# Side-chain substitutions in a nanobody designed against MraZ

The target is the transcriptional regulator MraZ from a Rhodospirillaceae bacterium.

Target sequence: MPVFVGTHINKIDRKGRVSVPALFRASFGEAVTAGAYAMRSISGVKALDVFTPDAFARLAESIENPFAEEHDDVTNAIFGASQHIGIDGEGRVMLPDMFRAYAGITDQVCFIGRGNYFQMWNPEDGVAQQEEAFQRAVANRANIRLSLSGRGEGL

Starting nanobody, numbered sequentially like the target: QVKLEESGGGSVQAGGSLRLSCAASGHTDGLKIYGWFRQVPGKEREGVARISTAYDVTWYADSVRDRFTISQDNAKNTVYLQMNSLKLEDTAIYYCTLLLVYLGEPFERYRVWGQGTQVTVSS

Structure prediction before any mutation:
Amino acid sequence: MPVFVGTHINKIDRKGRVSVPALFRASFGEAVTAGAYAMRSISGVKALDVFTPDAFARLAESIENPFAEEHDDVTNAIFGASQHIGIDGEGRVMLPDMFRAYAGITDQVCFIGRGNYFQMWNPEDGVAQQEEAFQRAVANRANIRLSLSGRGEGL
Amino acid sequence: QVKLEESGGGSVQAGGSLRLSCAASGHTDGLKIYGWFRQVPGKEREGVARISTAYDVTWYADSVRDRFTISQDNAKNTVYLQMNSLKLEDTAIYYCTLLLVYLGEPFERYRVWGQGTQVTVSS
């Protein structure tokens, strides 16, 4: 299972080419040649979620509608809004215009590791989000194990 | 702990309308897919409608398509089911449900259920 950690900022050119951080490419392992799947963040923040093929498949299974035979417009729209993005021999990806517009990305991309996937943010929002996350972790240190993202609402 | 609170059920004559509400409380992160399903006592559950709040995309069962509309108010963490042109066969207990998917470590999937609200359609 790949593990994406850390925060990295790289320049993106006017055509939408940006280098994926070397550590993130390393975390893909052999999956790097298969490329990645990118989409508007599934949490609804103004960022892009980027998955390995295996992580993308797990997401698909998780949102399946047990009450629909073949047509679930919700599931289809979530995955229809995703795009396969290849990682070239130089370690770069091409971000489509619509993804850059959604995330407010102009000349730099902030890459944020999220464990088994990563996100792409504009730098201002990405830095602010990480600062806020650190402040929450510090505030909760005495009461909650520091570990799992998104665990606060379940059993 | 996420909780769902349904409201808006009741009795109505055939051809009438009702609007169900489902308000979520508790902090949620990740992908959220709300849905409604219904159950007539003695019969199997039936999915009615789903919505992805992040993508604002909907699904409807064939039996309710074009009569029911699911919608959302993200500021209130609330989804609605507008039920128009109600038929006797729409009589059921309606349940709100929320599917939460976290892609962090660990990858986790939770489904939360409401208590249900009765909808009764009479002739």
């Amino acid at each position: 299972m790949p593990v994406f950690v850390g925060t990295h900022i790289n320049k993106i050119d006017r055509k939408g080419r940006v280098s994926v951080p070397a550590l993130f490419r390393a975390s893909f392992g052999e999956a790097v040649t298969a490329g990645a799947y990118a989409m508007r963040s599934i949490s609804g923040v103004k960022a892009l979620d980027v998955f390995t093929p295996d992580a993308f498949a797990r997401l698909a299974e998780s949102i399946e509608n047990p009450f629909a035979e073949e047509h679930d417009d919700v599931t289809n729209a979530i995955f229809g809004a995703s795009q396969h993005i290849g990682i070239d021999g130089e370690g770069r990806v091409m971000l489509p215009d619509m993804f850059r517009a959604y995330a407010g990305i102009t000349d730099q991309v902030c890459f944020i590791g999220r464990g088994n996937y990563f996100q792409m943010w504009n730098p201002e929002d990405g830095v602010a989000q990480q600062e806020e996350a650190f402040q929450r972790a510090v505030a909760n240190r005495a009461n909650i194990r520091l570990s799992l993202s998104g665990r606060g609402e379940g059993l | 702990q996420v909780k769902l609170e349904e409201s808006g059920g009741g009795s109505v004559q055939a051809g009438g309308s009702l609007r169900l509400s489902c308000a979520a409380s508790g902090h949620t992160d990740g992908l959220k897919i709300y849905g409604w399903f219904r159950q007539v006592p003695g019969k199997e559950r039936e999915g009615v409608a789903r919505i992805s709040t992040a993508y604002d995309v909907t699904w409807y069962a064939d039996s309710v398509r074009d009569r029911f509309t699911i919608s959302q108010d993200n500021a209130k963490n609330t989804v609605y089911l507008q039920m128009n042109s109600l038929k006797l066969e729409d009589t059921a207990i309606y349940y709100c449900t929320l599917l939460l998917v976290y892609l962090g470590e660990p990858f986790e999937r939770y489904r939360v259920w409401g208590q249900g609200t009765q909808v009764t359609v009479s002739s």

All structures and effects on binding described here come from a prediction model's assessment of the interface, not from measurement.

## CDR loops and the target's helices

The first trial changes the nanobody's Ile33 to Phe, Ala54 to His and Pro106 to Trp, and predicted binding is weaker. Originally, Ile33 in CDR1 rests against the target's Ile63 and Val74, Ala54 in CDR2 grazes target residues 42–44, and Pro106 in CDR3 has no consistent partner. The variant cannot be placed reliably. Crowding by the larger rings is plausible, but no single substitution can be blamed.

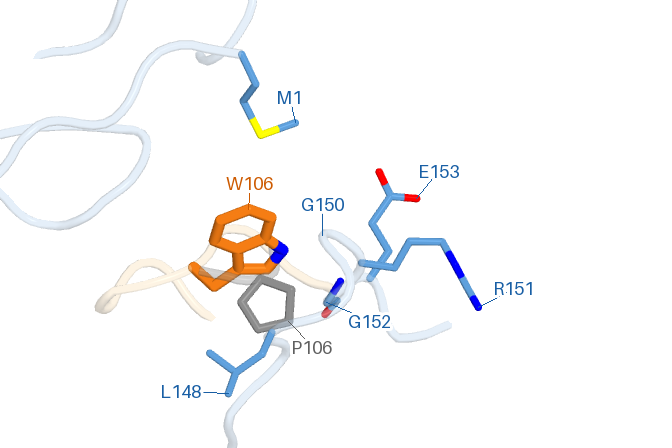
Pro106 to Trp near the target's Met1, Leu148 and Arg151, with the old side chain gray, the new one orange and target residues blue. Only one of the repeated predictions is pictured each time, with dashes for its possible hydrogen bonds; some don't hold up in repeat predictions, and the text doesn't count them.

Trial 2 changes Ser52 to Leu in CDR2 and Glu105 to Phe in CDR3, and predicted binding is greatly improved. Ser52 only brushes the target's helical Val74, whereas leucine packs against it, a sensible pairing of nonpolar groups. Position 105 remains loosely engaged, moving from the fringe of target Met1 and Asn116 to that of Val3 and residues 114–116. The nanobody's Leu99 also reaches target Ile63. Both substitutions enter the baseline, their separate contributions unresolved.

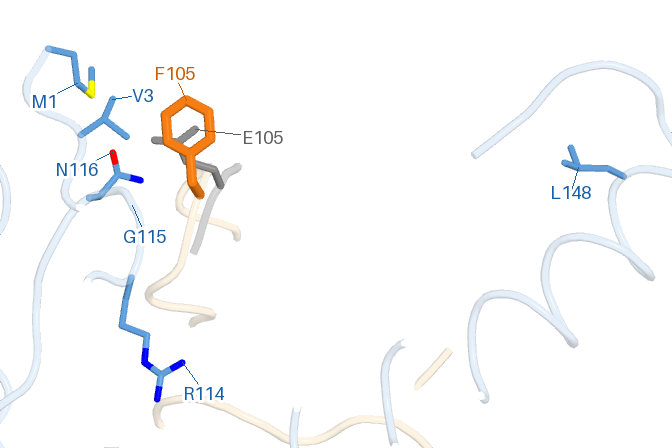
Glu105 to Phe beside the target's Val3, Arg114, Gly115 and Asn116.

In trial 3, Val57 to Tyr with Arg109 to Tyr is computed to be strongly unfavorable. In the baseline, Val57 of CDR2 lies against target Asp73, Val74 and Ala77, while Arg109 of CDR3 hydrogen bonds to the backbone of target Ser62. No dependable binding arrangement emerges for the variant. Tyrosine may be too bulky at 57, or a poor replacement for arginine's flexible hydrogen bond donor at 109.

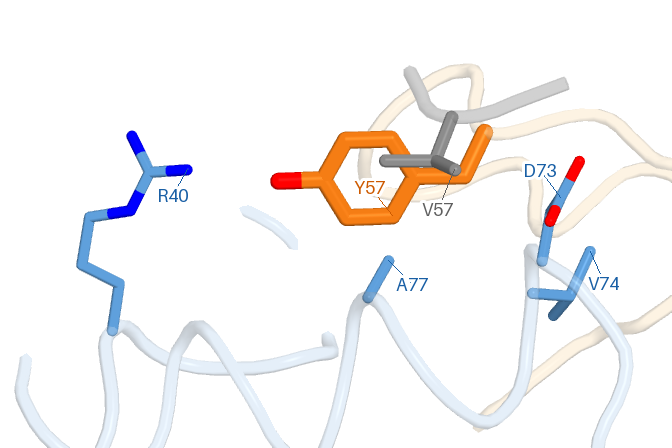
Val57 to Tyr beside the target's Asp73, Val74 and Ala77.

Trial 4 changes Phe105 to Lys and Phe107 to Gly in CDR3, and predicted binding is much weaker. Phe107 packs against the target's helical Arg58, but glycine merely skims Ser62. Lys105 keeps only the faint contact with target Asn116. Removing the rings probably costs buried surface, and glycine may also loosen the loop.

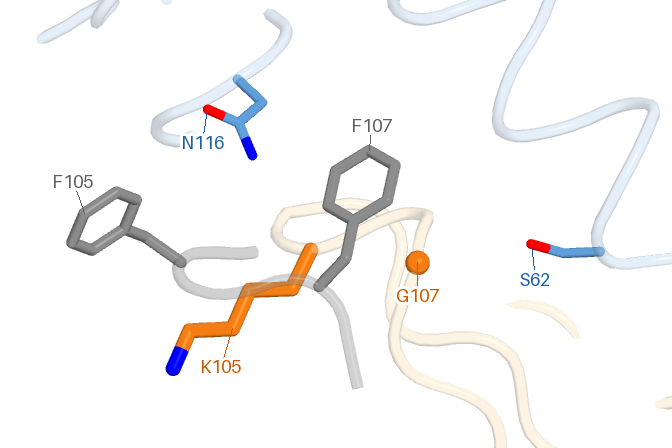
Phe107 to Gly and Phe105 to Lys near the target's Ser62 and Asn116, with the old binder laid onto the new pose.

In trial 5, Val101 to Leu alone reduces predicted binding. Either CDR3 side chain sits against the target's Ser62, while the nanobody's Trp59 loses contact with target Phe67. The local contacts offer no clear explanation, and the baseline keeps valine.

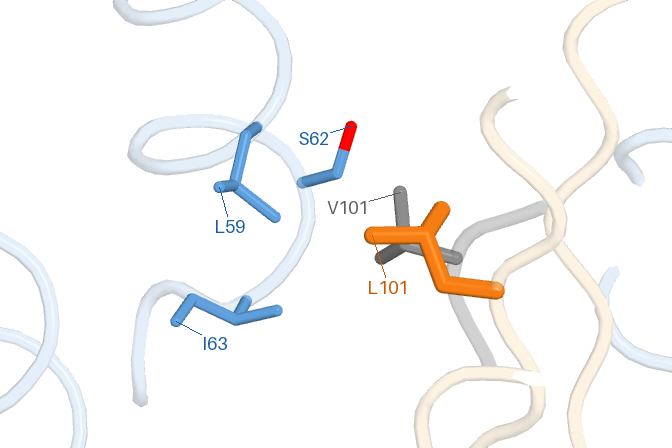
Val101 to Leu beside the target's Leu59, Ser62 and Ile63.

## The target loops around Ile42 and Phe67

Trial 6 changes Ala54 to Gly, and predicted binding is greatly reduced. The alanine methyl group packs against Ile42 in a target loop, whereas glycine makes no lasting contact. The neighboring Tyr55 of CDR2 also leaves target Ala77. This isolated substitution suggests that even a small nonpolar contact matters here, although added backbone flexibility could contribute.

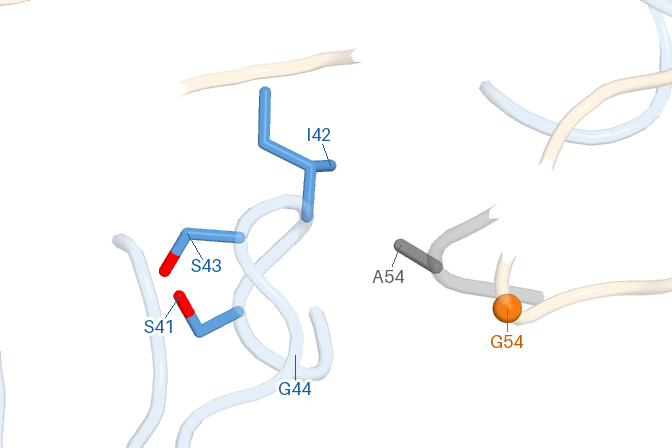
Ala54 to Gly beside the target's Ser41, Ile42, Ser43 and Gly44.

With Arg111 to Leu in trial 7, predicted binding is essentially unchanged. Neither side chain at this CDR3 position engages the target consistently, so its charge appears dispensable. The substitution is not kept.

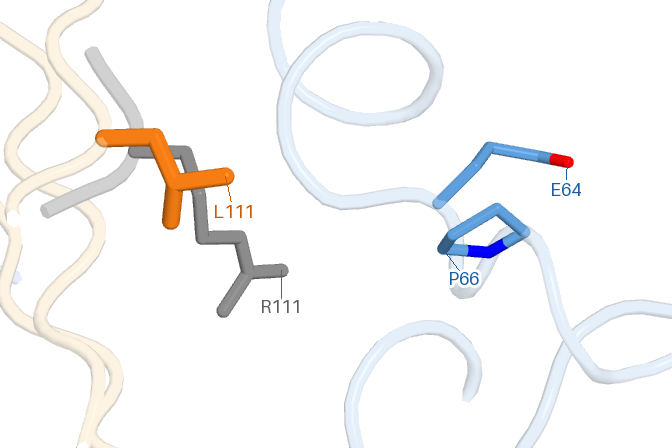
Arg111 to Leu near the target's Glu64 and Pro66.

Trial 8 combines Leu99 to Phe, Pro106 to Asp and Arg111 to Leu, and predicted binding is stronger. Phe99 retains leucine's contact with target Ile63 and extends to Pro66, while Leu111 now meets target Phe67. Asp106, like proline, only grazes target Asn116. Elsewhere, the nanobody's Phe105 gains a backbone hydrogen bond to Asn116, and its Phe107 reaches target Phe51.

Since Leu111 alone is neutral, any benefit from it seems to require the accompanying changes, perhaps by sharing a hydrophobic surface with Phe99. All three substitutions join the baseline.

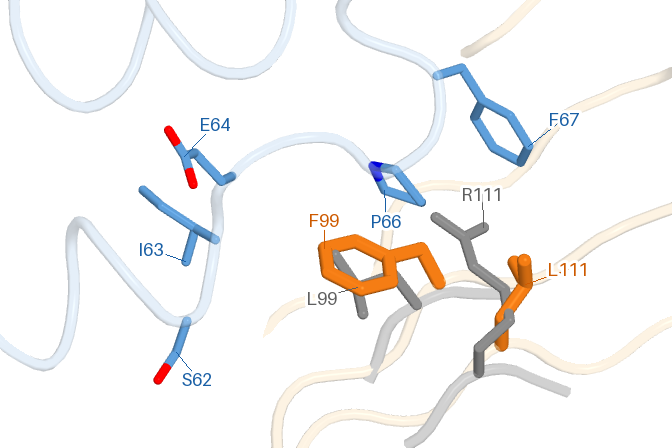
Leu99 to Phe and Arg111 to Leu beside the target's Ile63, Pro66 and Phe67.

## Packing across CDR2 and CDR3

Trial 9 restores three starting residues through Leu52 to Ser, Phe99 to Leu and Phe105 to Glu, which is computed to be highly unfavorable. Ser52 gives up leucine's packing on target Val74 and Ile78. Leu99 loses target Pro66, and the unchanged Leu111 loses target Phe67. Glu105 keeps the backbone hydrogen bond to target Asn116 but no longer packs on Gly115. The result supports the value of these larger nonpolar residues as a group.

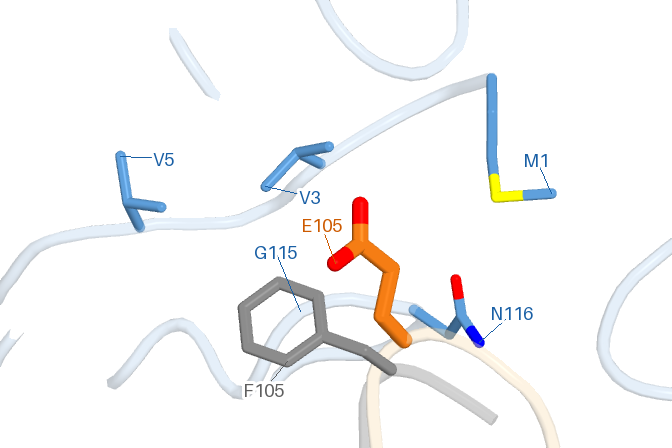
Phe105 to Glu near the target's Val3, Val5, Gly115 and Asn116.

Trial 10 introduces Leu52 to Ile, Val57 to Ala and Tyr102 to Arg, leaving predicted binding about the same. Ile52 holds target Ile78 but not Val74, Ala57 loses valine's contact with target Ala77, and position 102 has no steady partner either way. New contacts from the nanobody's Trp59 to target Phe67 and Asp72 may offset the losses. The baseline stands.

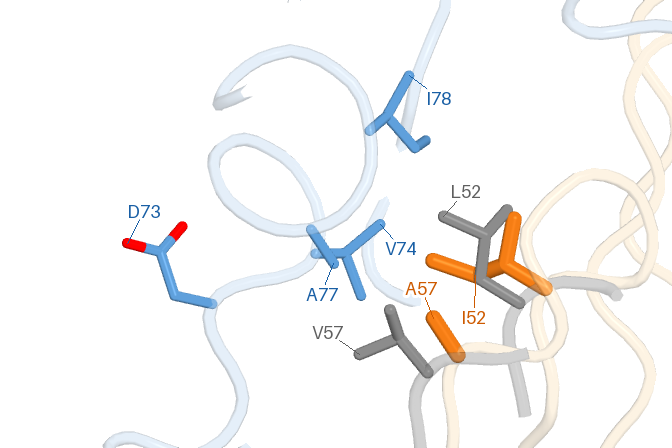
Leu52 to Ile and Val57 to Ala beside the target's Val74, Ala77 and Ile78.

Trial 11 applies Val101 to Leu to the current baseline, and predicted binding is improved. Position 101 still rests on target Ser62, while the nanobody's Arg109 trades its packing on Ser62 for a hydrogen bond to the backbone of target Asn65. The same substitution is unfavorable in trial 5, so its effect depends on the changes since made at 99, 106 and 111, possibly through the shape of CDR3. Leu101 is carried forward.

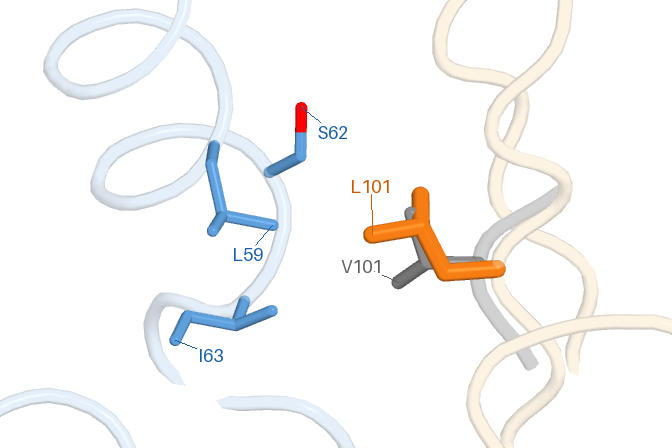
Val101 to Leu next to the target's Leu59, Ser62 and Ile63.

## CDR3 at Asn116 and along target residues 62–67

In trial 12, Leu103 to Asn with Gly104 to Ser makes predicted binding far weaker. Leu103 packs against the target's Ile42 and Tyr117. Asparagine keeps Tyr117 and hydrogen bonds to target Asn116, but abandons Ile42. Ser104 preserves glycine's backbone hydrogen bond with Asn116, yet the nanobody's Phe105 loses its own, and Phe107 leaves target Phe51. The new polar contact apparently cannot repay the lost packing, and serine may also distort the turn.

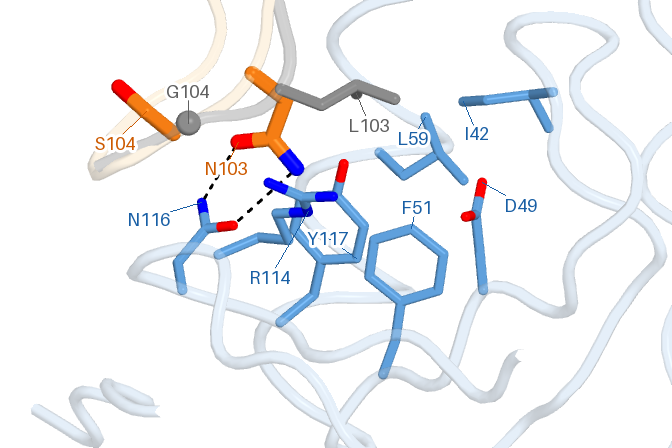
Leu103 to Asn and Gly104 to Ser near the target's Ile42, Phe51, Asn116 and Tyr117.

Trial 13 changes Ala54 to Pro and Arg109 to Ser, and predicted binding is sharply reduced. Arg109 hydrogen bonds to the target backbone at Ser62, Glu64 and Asn65, whereas the short serine scarcely reaches Ser62. Pro54 keeps target Ile42 and adds Gly44, but the nanobody shifts, and its Ile33 and Thr97 lose target Phe67. Loss of the arginine's hydrogen bonds is a likely cause, though proline's backbone constraint could also matter.

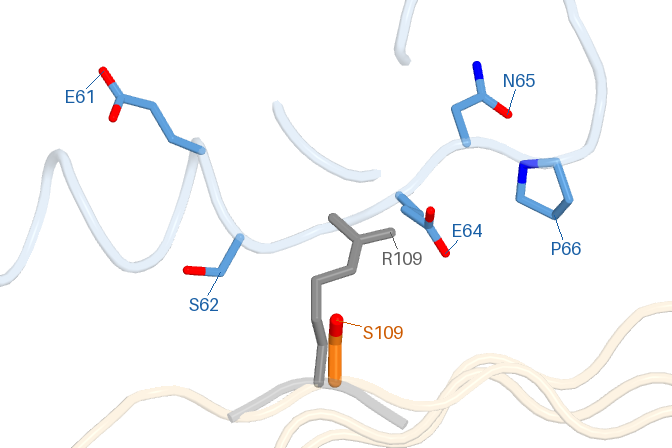
Arg109 to Ser beside the target's Ser62, Glu64 and Asn65.

Trial 14, comprising Val57 to Ala, Phe99 to Leu and Leu111 to Asp, is computed to be unfavorable. Ala57 retreats from target Val74 and Ala77. Leu99 keeps target Ile63 but loses Pro66 and Phe67, and Asp111 releases Phe67, as do the nanobody's Ile33, Arg50 and Thr97. Because Ala57 is tolerated in trial 10, the uncovering of Phe67 is the likelier explanation.

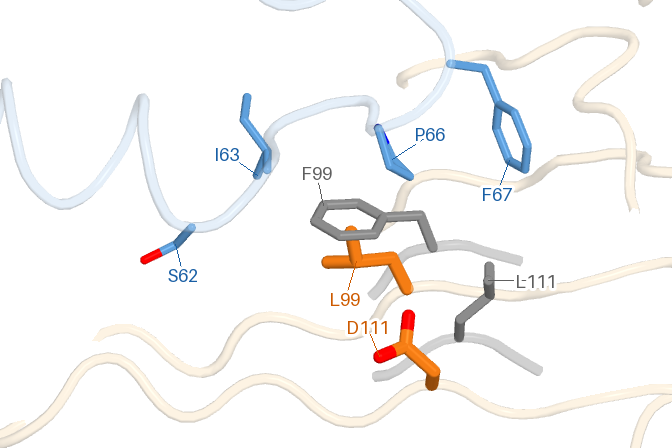
Phe99 to Leu and Leu111 to Asp beside the target's Ile63, Pro66 and Phe67.

Trial 15 changes Phe105 to Val and Leu111 to Met, and predicted binding is weaker. Val105 retains the backbone hydrogen bond to target Asn116 but loses the ring's packing on Val3, Val5 and Gly115. Met111 still touches target Phe67, although the nanobody's Ile33 and Arg50 no longer do. Valine's shorter reach may be responsible, but an effect of methionine cannot be excluded.

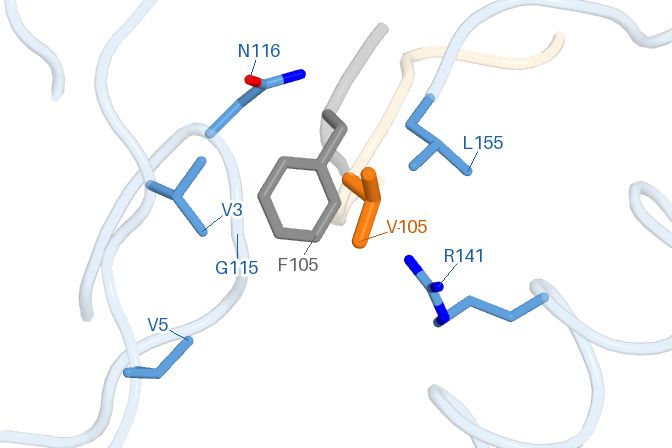
Phe105 to Val near the target's Val3, Val5, Gly115 and Asn116.

## The resulting interface

The best design is that of trial 11, carrying Leu52, Phe99, Leu101, Phe105, Asp106 and Leu111. Its interface is modelled with confidence, and its predicted binding is far stronger than that of the starting nanobody.

Final sequence: QVKLEESGGGSVQAGGSLRLSCAASGHTDGLKIYGWFRQVPGKEREGVARILTAYDVTWYADSVRDRFTISQDNAKNTVYLQMNSLKLEDTAIYYCTLFLLYLGFDFERYLVWGQGTQVTVSS

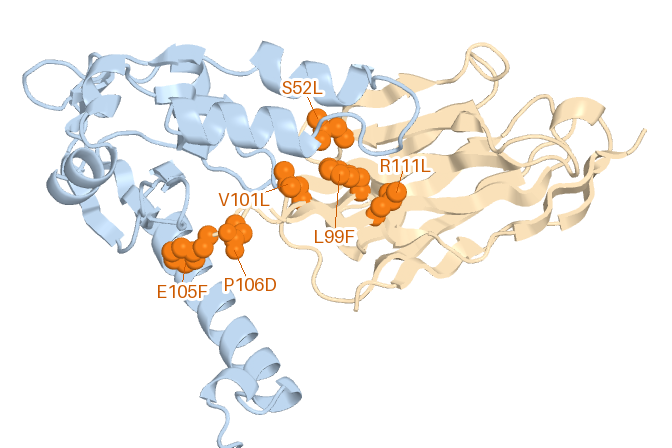
The final complex, with the target pale blue, the binder pale orange and side chains that differ from the start as orange spheres.

The predictions favor broad nonpolar packing supported by hydrogen bonds to the target backbone. In CDR2, this means an aliphatic residue at 52 against target Val74 and Ile78, and alanine at 54 against Ile42. The nanobody's Tyr55, against target Arg40 and the helix at Ala77, and its Arg50, paired with target Asp72, also carry the interface but are never varied.

In CDR3, the predictions favor Phe99 and Leu111 around target Pro66 and Phe67, with Leu101 preferred only in that setting, which includes Asp106. They also favor Leu103 on target Ile42 and Tyr117, Gly104 against Asn116, Phe105 reaching Val3 and Val5, Phe107 covering Phe51, Arg58 and Leu59, and Arg109 donating hydrogen bonds to the backbone around Ser62 and Asn65.

The clearest substitution to avoid is glycine at 54. Evidence from combined substitutions also argues against shrinking the CDR3 aromatics, putting polar residues at 103 or 105, replacing Arg109, or adding bulky rings at 33, 54 and 57.